# A nanobody against an Ahniella DUF4920 domain-containing protein

## The starting interface

The starting design was a 115-residue nanobody (VHH) modelled against a DUF4920 domain-containing protein from Ahniella. The target sequence may represent just one domain of that protein.

Target: MKLLGMLAVLVLSTAGANHFGTEDPANLEAKSLASAVSSFKADDQDVQAYSGRVGKVCQAKGCWMQLIDGDVMARVKTGHKFFLPKDLTGNAVVYGKLVKIELSAEQAEHFAKESNDGAVAGAEYQILAQSVTMQ

Starting nanobody: QVQLVESGGGLVQAGGSLRLSCAASGFISRIRYMAWYRQAPGKEREWVAAISVRDGSTKYADSVKGRFTISRDNAKNTVYLQMNSLKPEDTAVYYCYVDGPLDYWGQGTQVTVSA

Modelled complex:
Amino acid sequence: MKLLGMLAVLVLSTAGANHFGTEDPANLEAKSLASAVSSFKADDQDVQAYSGRVGKVCQAKGCWMQLIDGDVMARVKTGHKFFLPKDLTGNAVVYGKLVKIELSAEQAEHFAKESNDGAVAGAEYQILAQSVTMQ
Amino acid sequence: QVQLVESGGGLVQAGGSLRLSCAASGFISRIRYMAWYRQAPGKEREWVAAISVRDGSTKYADSVKGRFTISRDNAKNTVYLQMNSLKPEDTAVYYCYVDGPLDYWGQGTQVTVSA
């Protein structure tokens, strides 16, 4: 009878602090963000895994973050299906659809103000994310 | 310059209903998602509901599921939040959000639910 207190284990410790969003497919293999961007094809509709370092995280609600790999950045958008801690940092794998957003000068200006930096005039890469997993 | 404008907030007794609406004062191209957030005094802003423009799918925070309904008017890029069975803990400033593909936030509308 002993240590039934094991229940205490009860799962409570499954806070899931390292995974945000929906469950990933089995055997997911990530491609580095820089590699994915260098081989980007606008007509590719695939959902894939991308690796990089967490940059800035949205301070309003954690509804986006930067994923960075060298000089390459993509803005990870959660689609409001999940949210990220505002202090998230470290290496991450993002499972989602990589897209390139062409920006007008007006849109680029708006984006730069909101993010305090980051957006390069003309275009931005985004990942429409299903999940983010900390490494 | 685009601004989101919320309306429909106010004072209501517990158990009552309110309908919030949010409209853009300018043009936003290629809206992907519209959502509602709320912020109670002294608390962090929290997500309430979202609707995908592509397929109309909706999601809700557990605290409002079954009581609140998000919807939109396809022709006007207007998003609504029908709030039924309101509780005092629903008291907050409600903010409209649009992803199109940039982030747009409204100025908020106050909802106060009295016991």

Residues are numbered sequentially along each chain, not by an antibody scheme, and belong to the nanobody unless marked as the target's. Every structure and change in binding described here was computed, and none was measured.

In CDR3, D99 and D103 formed salt bridges with target K77, a strand residue that also hydrogen-bonded to the backbone of P101. L102 lay against Q107 and F111 on a target helix. Y33, Y37, W47, K59 and Y97 covered the target loop running from G79 to F83, and framework E44 paired with target K86. R32 hydrogen-bonded to target Q126. Like charges sat close together at R32 and target K77, R54 and target K97, and D103 and target E114.

## The CDR1 edge and target K77

The first variant combined I28T and S29Q in CDR1 and was predicted to bind better. Position 28 had no steady contact before or after. S29 had none either, but Q29 reached the backbone of target E102 with a hydrogen bond. The longer polar side chain may account for the gain, although it was not tested alone. This variant became the working design.

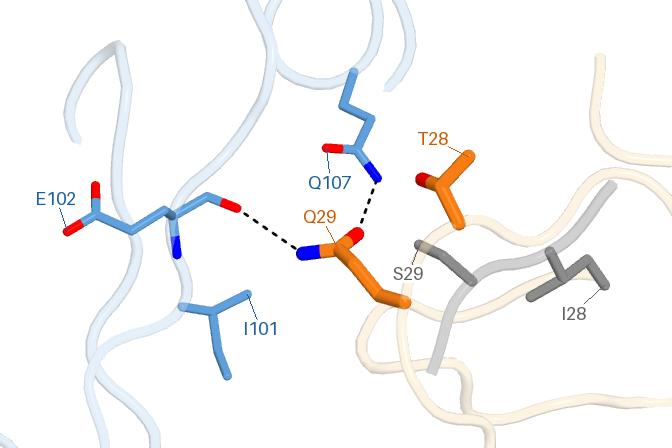
I28T and S29Q near target I101, E102 and Q107, with old side chains in gray, new ones in orange and target residues in blue. Here and below, any dashes link polar atoms that lie close in one sampled model; the description keeps to bonds found in a majority of the models.

For D99Q with D103G, the predicted effect was strongly negative, and the nanobody could no longer be placed reliably. Both aspartates had paired with target K77, so the lysine was left without either acidic partner. Which loss mattered could not be told from this variant, and it was dropped.

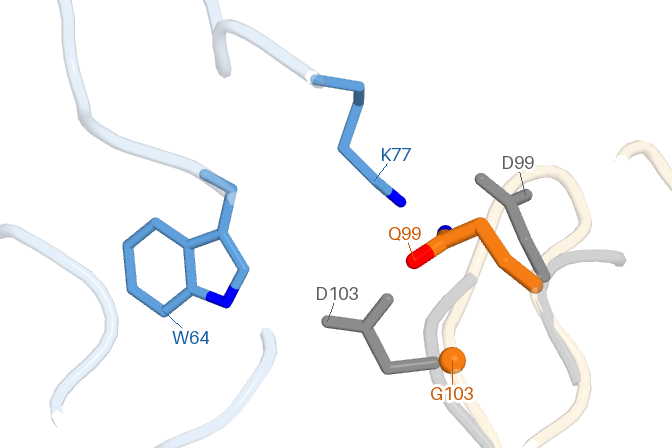
D99Q and D103G overlaid on the earlier pose, beside target W64 and K77.

R54K, D99Q and L102I together were predicted to destabilize the complex severely, and were also discarded. R54 had no steady partner, D99 bridged to target K77, and L102 rested on target L103 and F111. Isoleucine branches closer to the backbone than leucine and may have fitted that surface poorly, but no dependable pose emerged to show it.

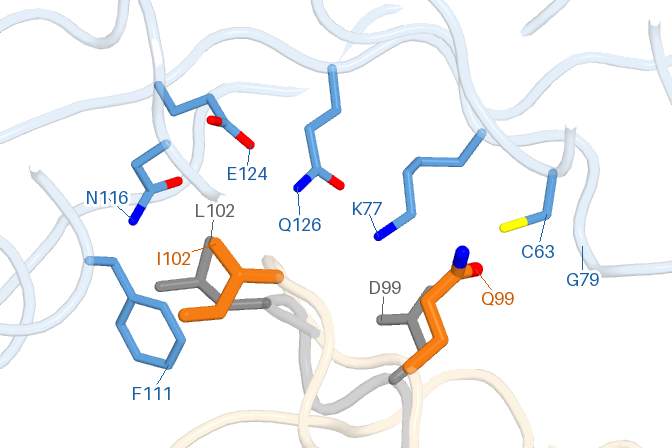
L102I and D99Q overlaid on the earlier pose, with target residues including K77 and F111.

## Around target G79 and H80

A variant carrying R32Y, Y33S and S52I was predicted to stabilize the complex. R32 had hydrogen-bonded to target Q126 while holding a positive charge near target K77. Y32 instead packed against that lysine and target L128, plausibly exchanging repulsion for nonpolar contact. Y33 had lain on target G79 and H80, whereas the small S33 both touched and hydrogen-bonded to the histidine. I52 added packing on the same ring, where serine had made no steady contact.

A35 also met target H80 as W47 lost it, L102 reached target H110, and the backbone hydrogen bond to target K77 passed from P101 to G100. All three substitutions entered the working design, with their individual shares unknown.

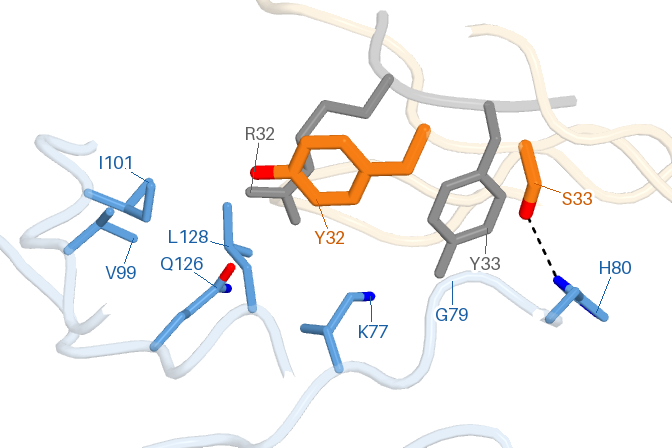
R32Y and Y33S among target residues including K77, G79, H80 and L128.

With Q29H and S33Q, the nanobody was predicted to bind far worse and had no well-defined position on the target. Q29 by now only grazed target I101, E102 and Q107, while S33 was hydrogen-bonded to target H80. A longer glutamine may have been unable to reproduce that bond, though the change at 29 could also have contributed. Neither was kept.

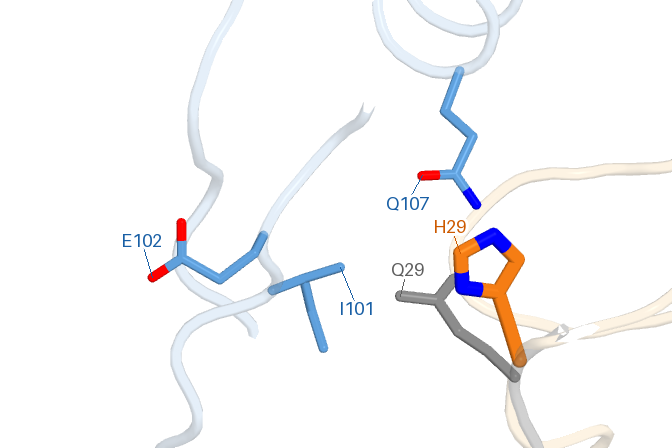
Q29H overlaid on the earlier pose, near target I101, E102 and Q107.

Next came Y97K and G100K, whose predicted effect was large and negative. Y97 had packed on target H80, and the backbone of G100 had bonded to target K77. No trustworthy arrangement was found, but removing an aromatic contact and adding two positive charges near a lysine were both plausible costs. The working design stayed as it was.

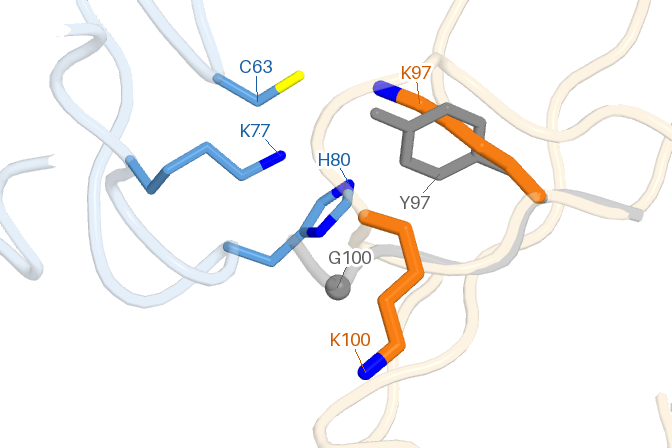
Y97K and G100K overlaid on the earlier pose, with target C63, K77 and H80.

Pairing Y97F with D99Q gave a positive predicted effect. F97 kept the packing on target H80 and added target C63. Q99 gave up the salt bridge to target K77, but packed against that residue and target C63 and hydrogen-bonded to the backbones of target C63 and G79. S33 gained contact with target G79, K59 bonded to the backbone of target K81, and P101 recovered its backbone bond to target K77.

D99Q had appeared in two discarded variants, so its companions or the earlier background probably explained those results. Here D103 still paired with the lysine, which may have left position 99 free to serve the target backbone. Both substitutions were carried forward.

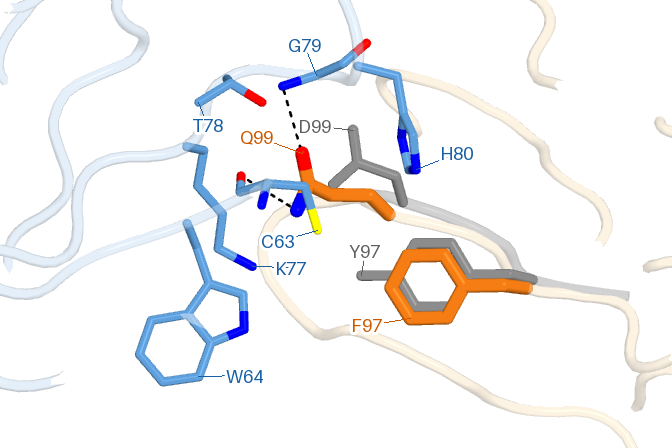
Y97F and D99Q with target C63, W64 and the stretch from K77 to H80.

## The CDR3 loop

Q99N with G100R was predicted to destabilize the complex greatly, leaving its geometry uncertain. Asparagine is one carbon shorter than glutamine and may not have spanned the backbone sites at target C63 and G79. Arginine brought bulk and positive charge to the spot where glycine had bonded to target K77. The pair was set aside.

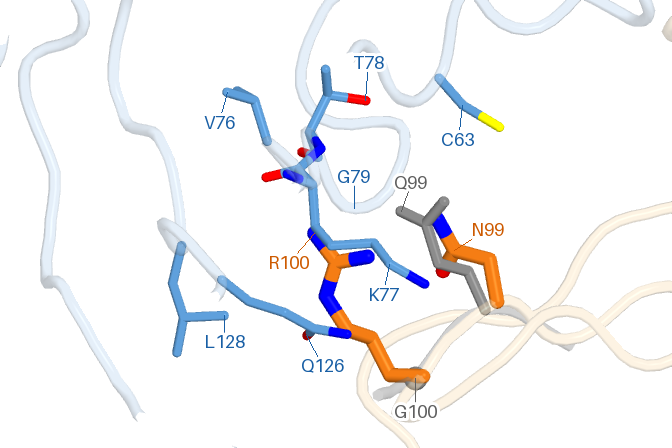
Q99N and G100R overlaid on the earlier pose, near target residues including C63, K77 and G79.

The G100M and D103E variant was predicted to bind much worse and was not retained. D103 had supplied a salt bridge to target K77 and a backbone hydrogen bond to target H110. Glutamate preserved the charge and methionine added none, so side-chain length or loss of glycine's flexibility seemed the likelier problem. Without a credible model of the complex, this remained an inference.

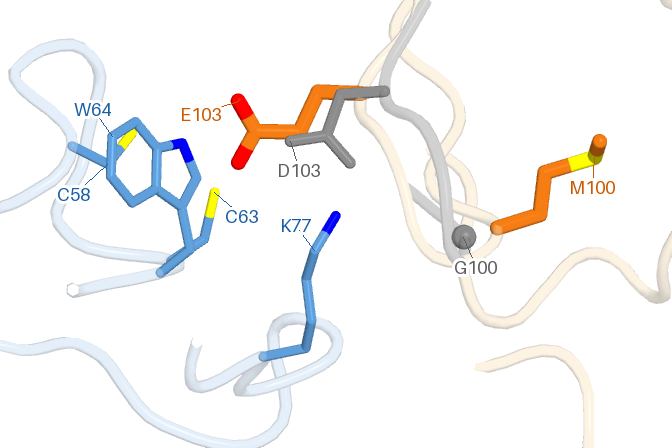
G100M and D103E overlaid on the earlier pose, beside target C58, C63, W64 and K77.

Changing three loop residues, G100P, P101L and D103G, had a strongly negative predicted effect and gave no reliable pose. P101 had packed on target I101 and made backbone bonds to target K77 and Q126. Moving the rigid proline one place earlier probably reshaped the loop, while D103G removed the remaining acidic partner of target K77. None of the three was adopted.

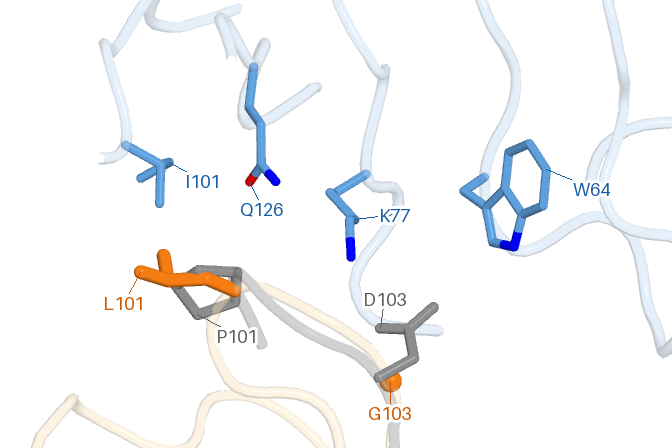
P101L and D103G overlaid on the earlier pose, with target W64, K77, I101 and Q126.

S33H plus L102Y was predicted to weaken binding sharply, with the docking left unresolved. S33 had hydrogen-bonded to target H80 and the backbone of target G79. L102 had nestled among target L103, Q107, H110 and F111. Either ring might have upset a close fit, although tyrosine had occupied position 33 in the starting design. The working design kept serine and leucine.

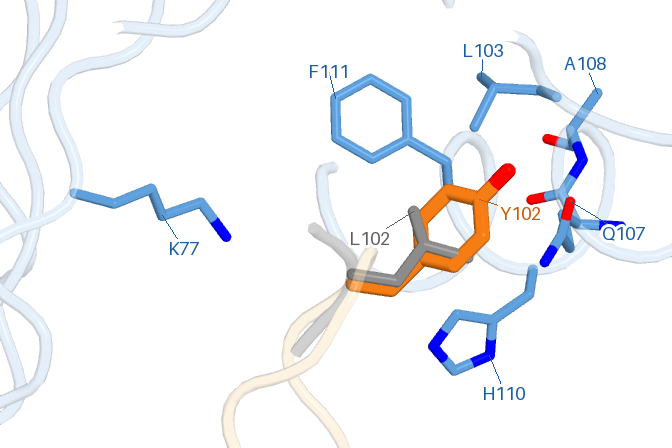
L102Y overlaid on the earlier pose, among target residues including L103, Q107, H110 and F111.

## Contacts along the target strand and loop

For the reversions I52S and F97Y, the predicted effect was about neutral. Y97 packed on target C63 and H80 just as phenylalanine had, suggesting that either ring suited the site. S52 lost isoleucine's contact with target H80 and only brushed target G79 and K81, and S33 lost its bond to the target G79 backbone. New polar contacts may have compensated: D55 and S57 engaged target K81, and Y32 bonded to target Q126. The working design was unchanged.

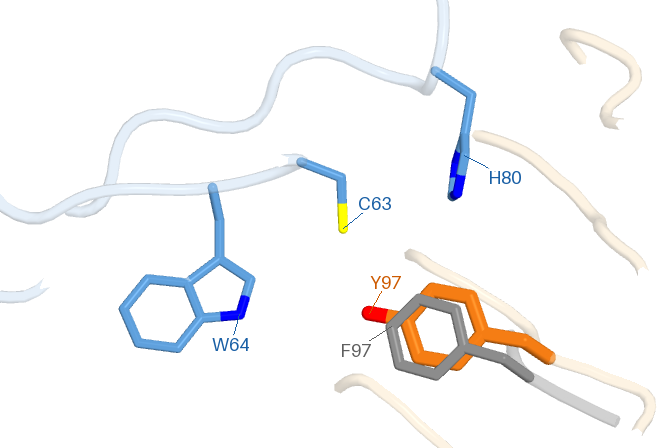
F97Y beside target C63, W64 and H80.

Y32N combined with Q99D was predicted to bind worse. N32 made only glancing contact with target K77 and G79, in place of tyrosine's packing on target K77 and L128. D99 restored the salt bridge but lacked glutamine's backbone bonds, and F97 lost target C63. The ion pair, even with a new bond from D103 to target W64, apparently did not repay the combined losses. Y32 and Q99 stayed.

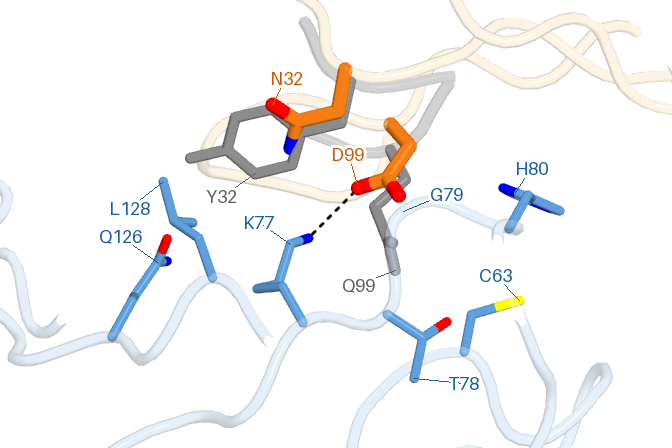
Y32N and Q99D with target residues including C63, K77, G79 and L128.

The triple substitution I52L, L102R and Y104S was predicted to be highly destabilizing and was rejected. I52 had touched target H80, L102 the patch around target F111, and Y104 target H110. Putting a charge into the leucine's site and removing the nearby ring may have undone the helix contact, but the pose was too uncertain to assign a cause.

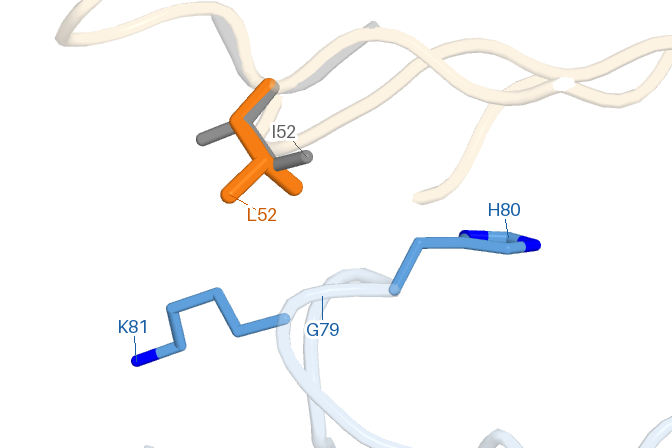
I52L overlaid on the earlier pose, near target G79, H80 and K81.

A35H with Q99Y had a large negative predicted effect, and the nanobody shifted on the target. A35 had packed on target H80, whereas H35 found no steady partner. Y99 lay against target K77, G79 and L128 and bonded to the target K77 backbone, replacing glutamine's bonds to target C63 and G79. Y32 lost target K77 and S33 lost target G79, despite new bonds from Q29 to target E102 and Q107. The larger side chains seem to have displaced the central contacts, and neither was carried forward.

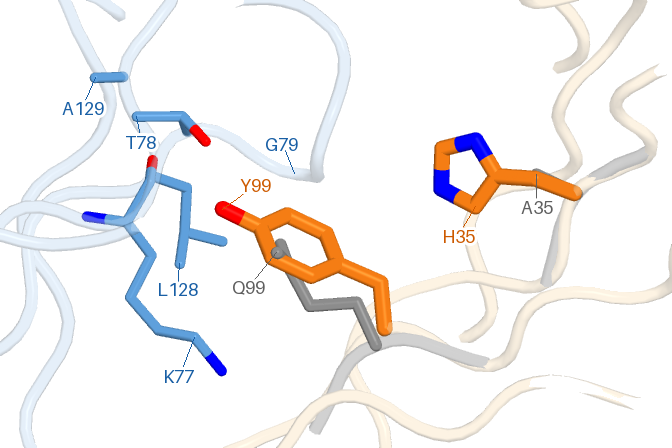
A35H and Q99Y with the old binder overlaid on the new pose, near target residues including K77, G79 and L128.

A variant with S33T and P101E was predicted to bind far worse, and its placement was unclear. Threonine retained a hydroxyl but added a methyl group where serine met target G79 and H80. Glutamate removed the proline that had rested on target I101 and probably steadied the bonds to target K77 and Q126. Either could have been responsible, and both were dropped.

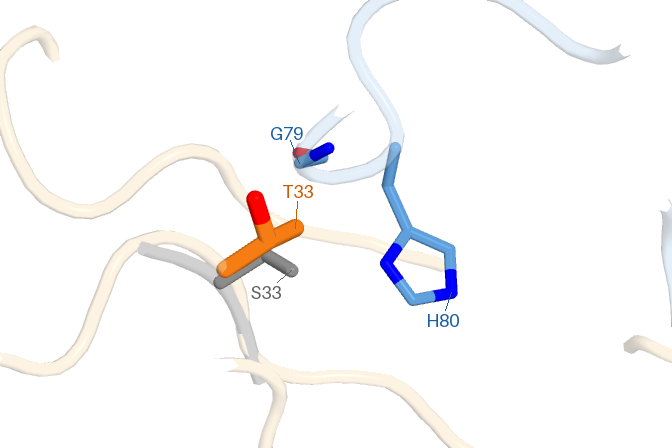
S33T overlaid on the earlier pose, beside target G79 and H80.

T28Q and P101Q were predicted to destabilize the complex substantially, again without a settled pose. T28 had only skimmed target Q107, so losing the packing and backbone constraint of P101 was the more plausible cause. That reading fitted the leucine and glutamate variants at 101, though each had included other changes. The pair was not kept.

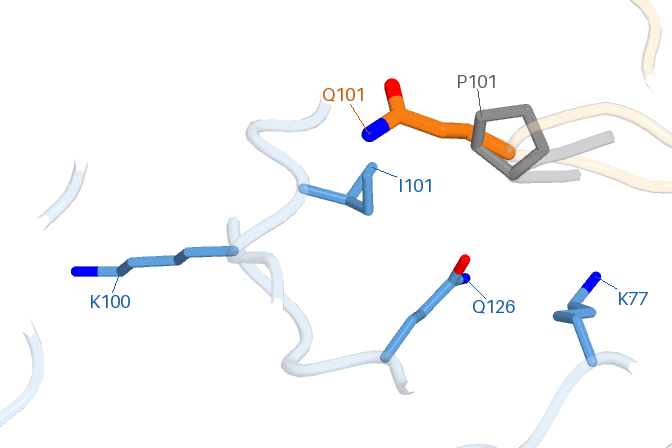
P101Q overlaid on the earlier pose, with target K77, K100, I101 and Q126.

## The final complex

The best design was the one reached with Y97F and D99Q, which also carried I28T, S29Q, R32Y, Y33S and S52I. It was predicted to bind far better than the starting nanobody, and its interface was modelled with confidence.

Final nanobody: QVQLVESGGGLVQAGGSLRLSCAASGFTQRIYSMAWYRQAPGKEREWVAAIIVRDGSTKYADSVKGRFTISRDNAKNTVYLQMNSLKPEDTAVYYCFVQGPLDYWGQGTQVTVSA

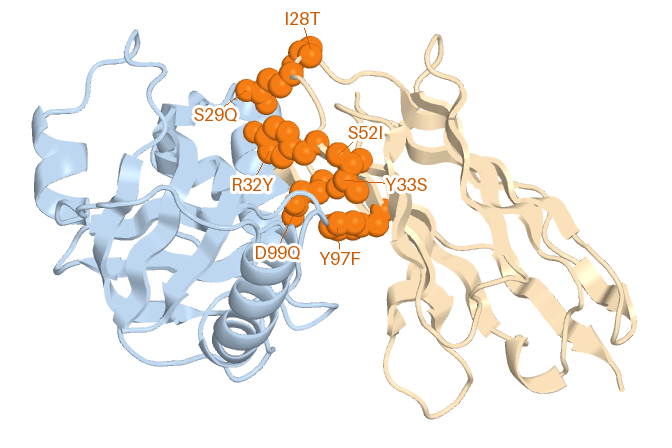
The whole final complex, with the target in pale blue, the nanobody in pale orange and side chains that differ from the start as orange spheres.

## What the target wants from a binder

The predictions favored an interface centred on target K77 and H80. Around the lysine, they favored tyrosine at 32 for packing, aspartate at 103 for a salt bridge, and glutamine at 99 to reach the backbones of target C63 and G79. Around the histidine, they favored serine at 33, alanine at 35 and either phenylalanine or tyrosine at 97, supported by a hydrogen bond from framework Y37. Isoleucine at 52 added packing but appeared replaceable by serine.

In CDR3, the favored pattern kept G100 and P101 for backbone hydrogen bonds, with L102 and Y104 against the target helix. Every variant that altered any of positions 100 to 103 was predicted to bind far worse. Because substitutions always came in groups, the individual preferences remain inferences. The predictions argued against adding positive charge near target K77, replacing S33, placing bulky rings at 35 and 99, or disturbing the glycine, proline, leucine and aspartate run in CDR3.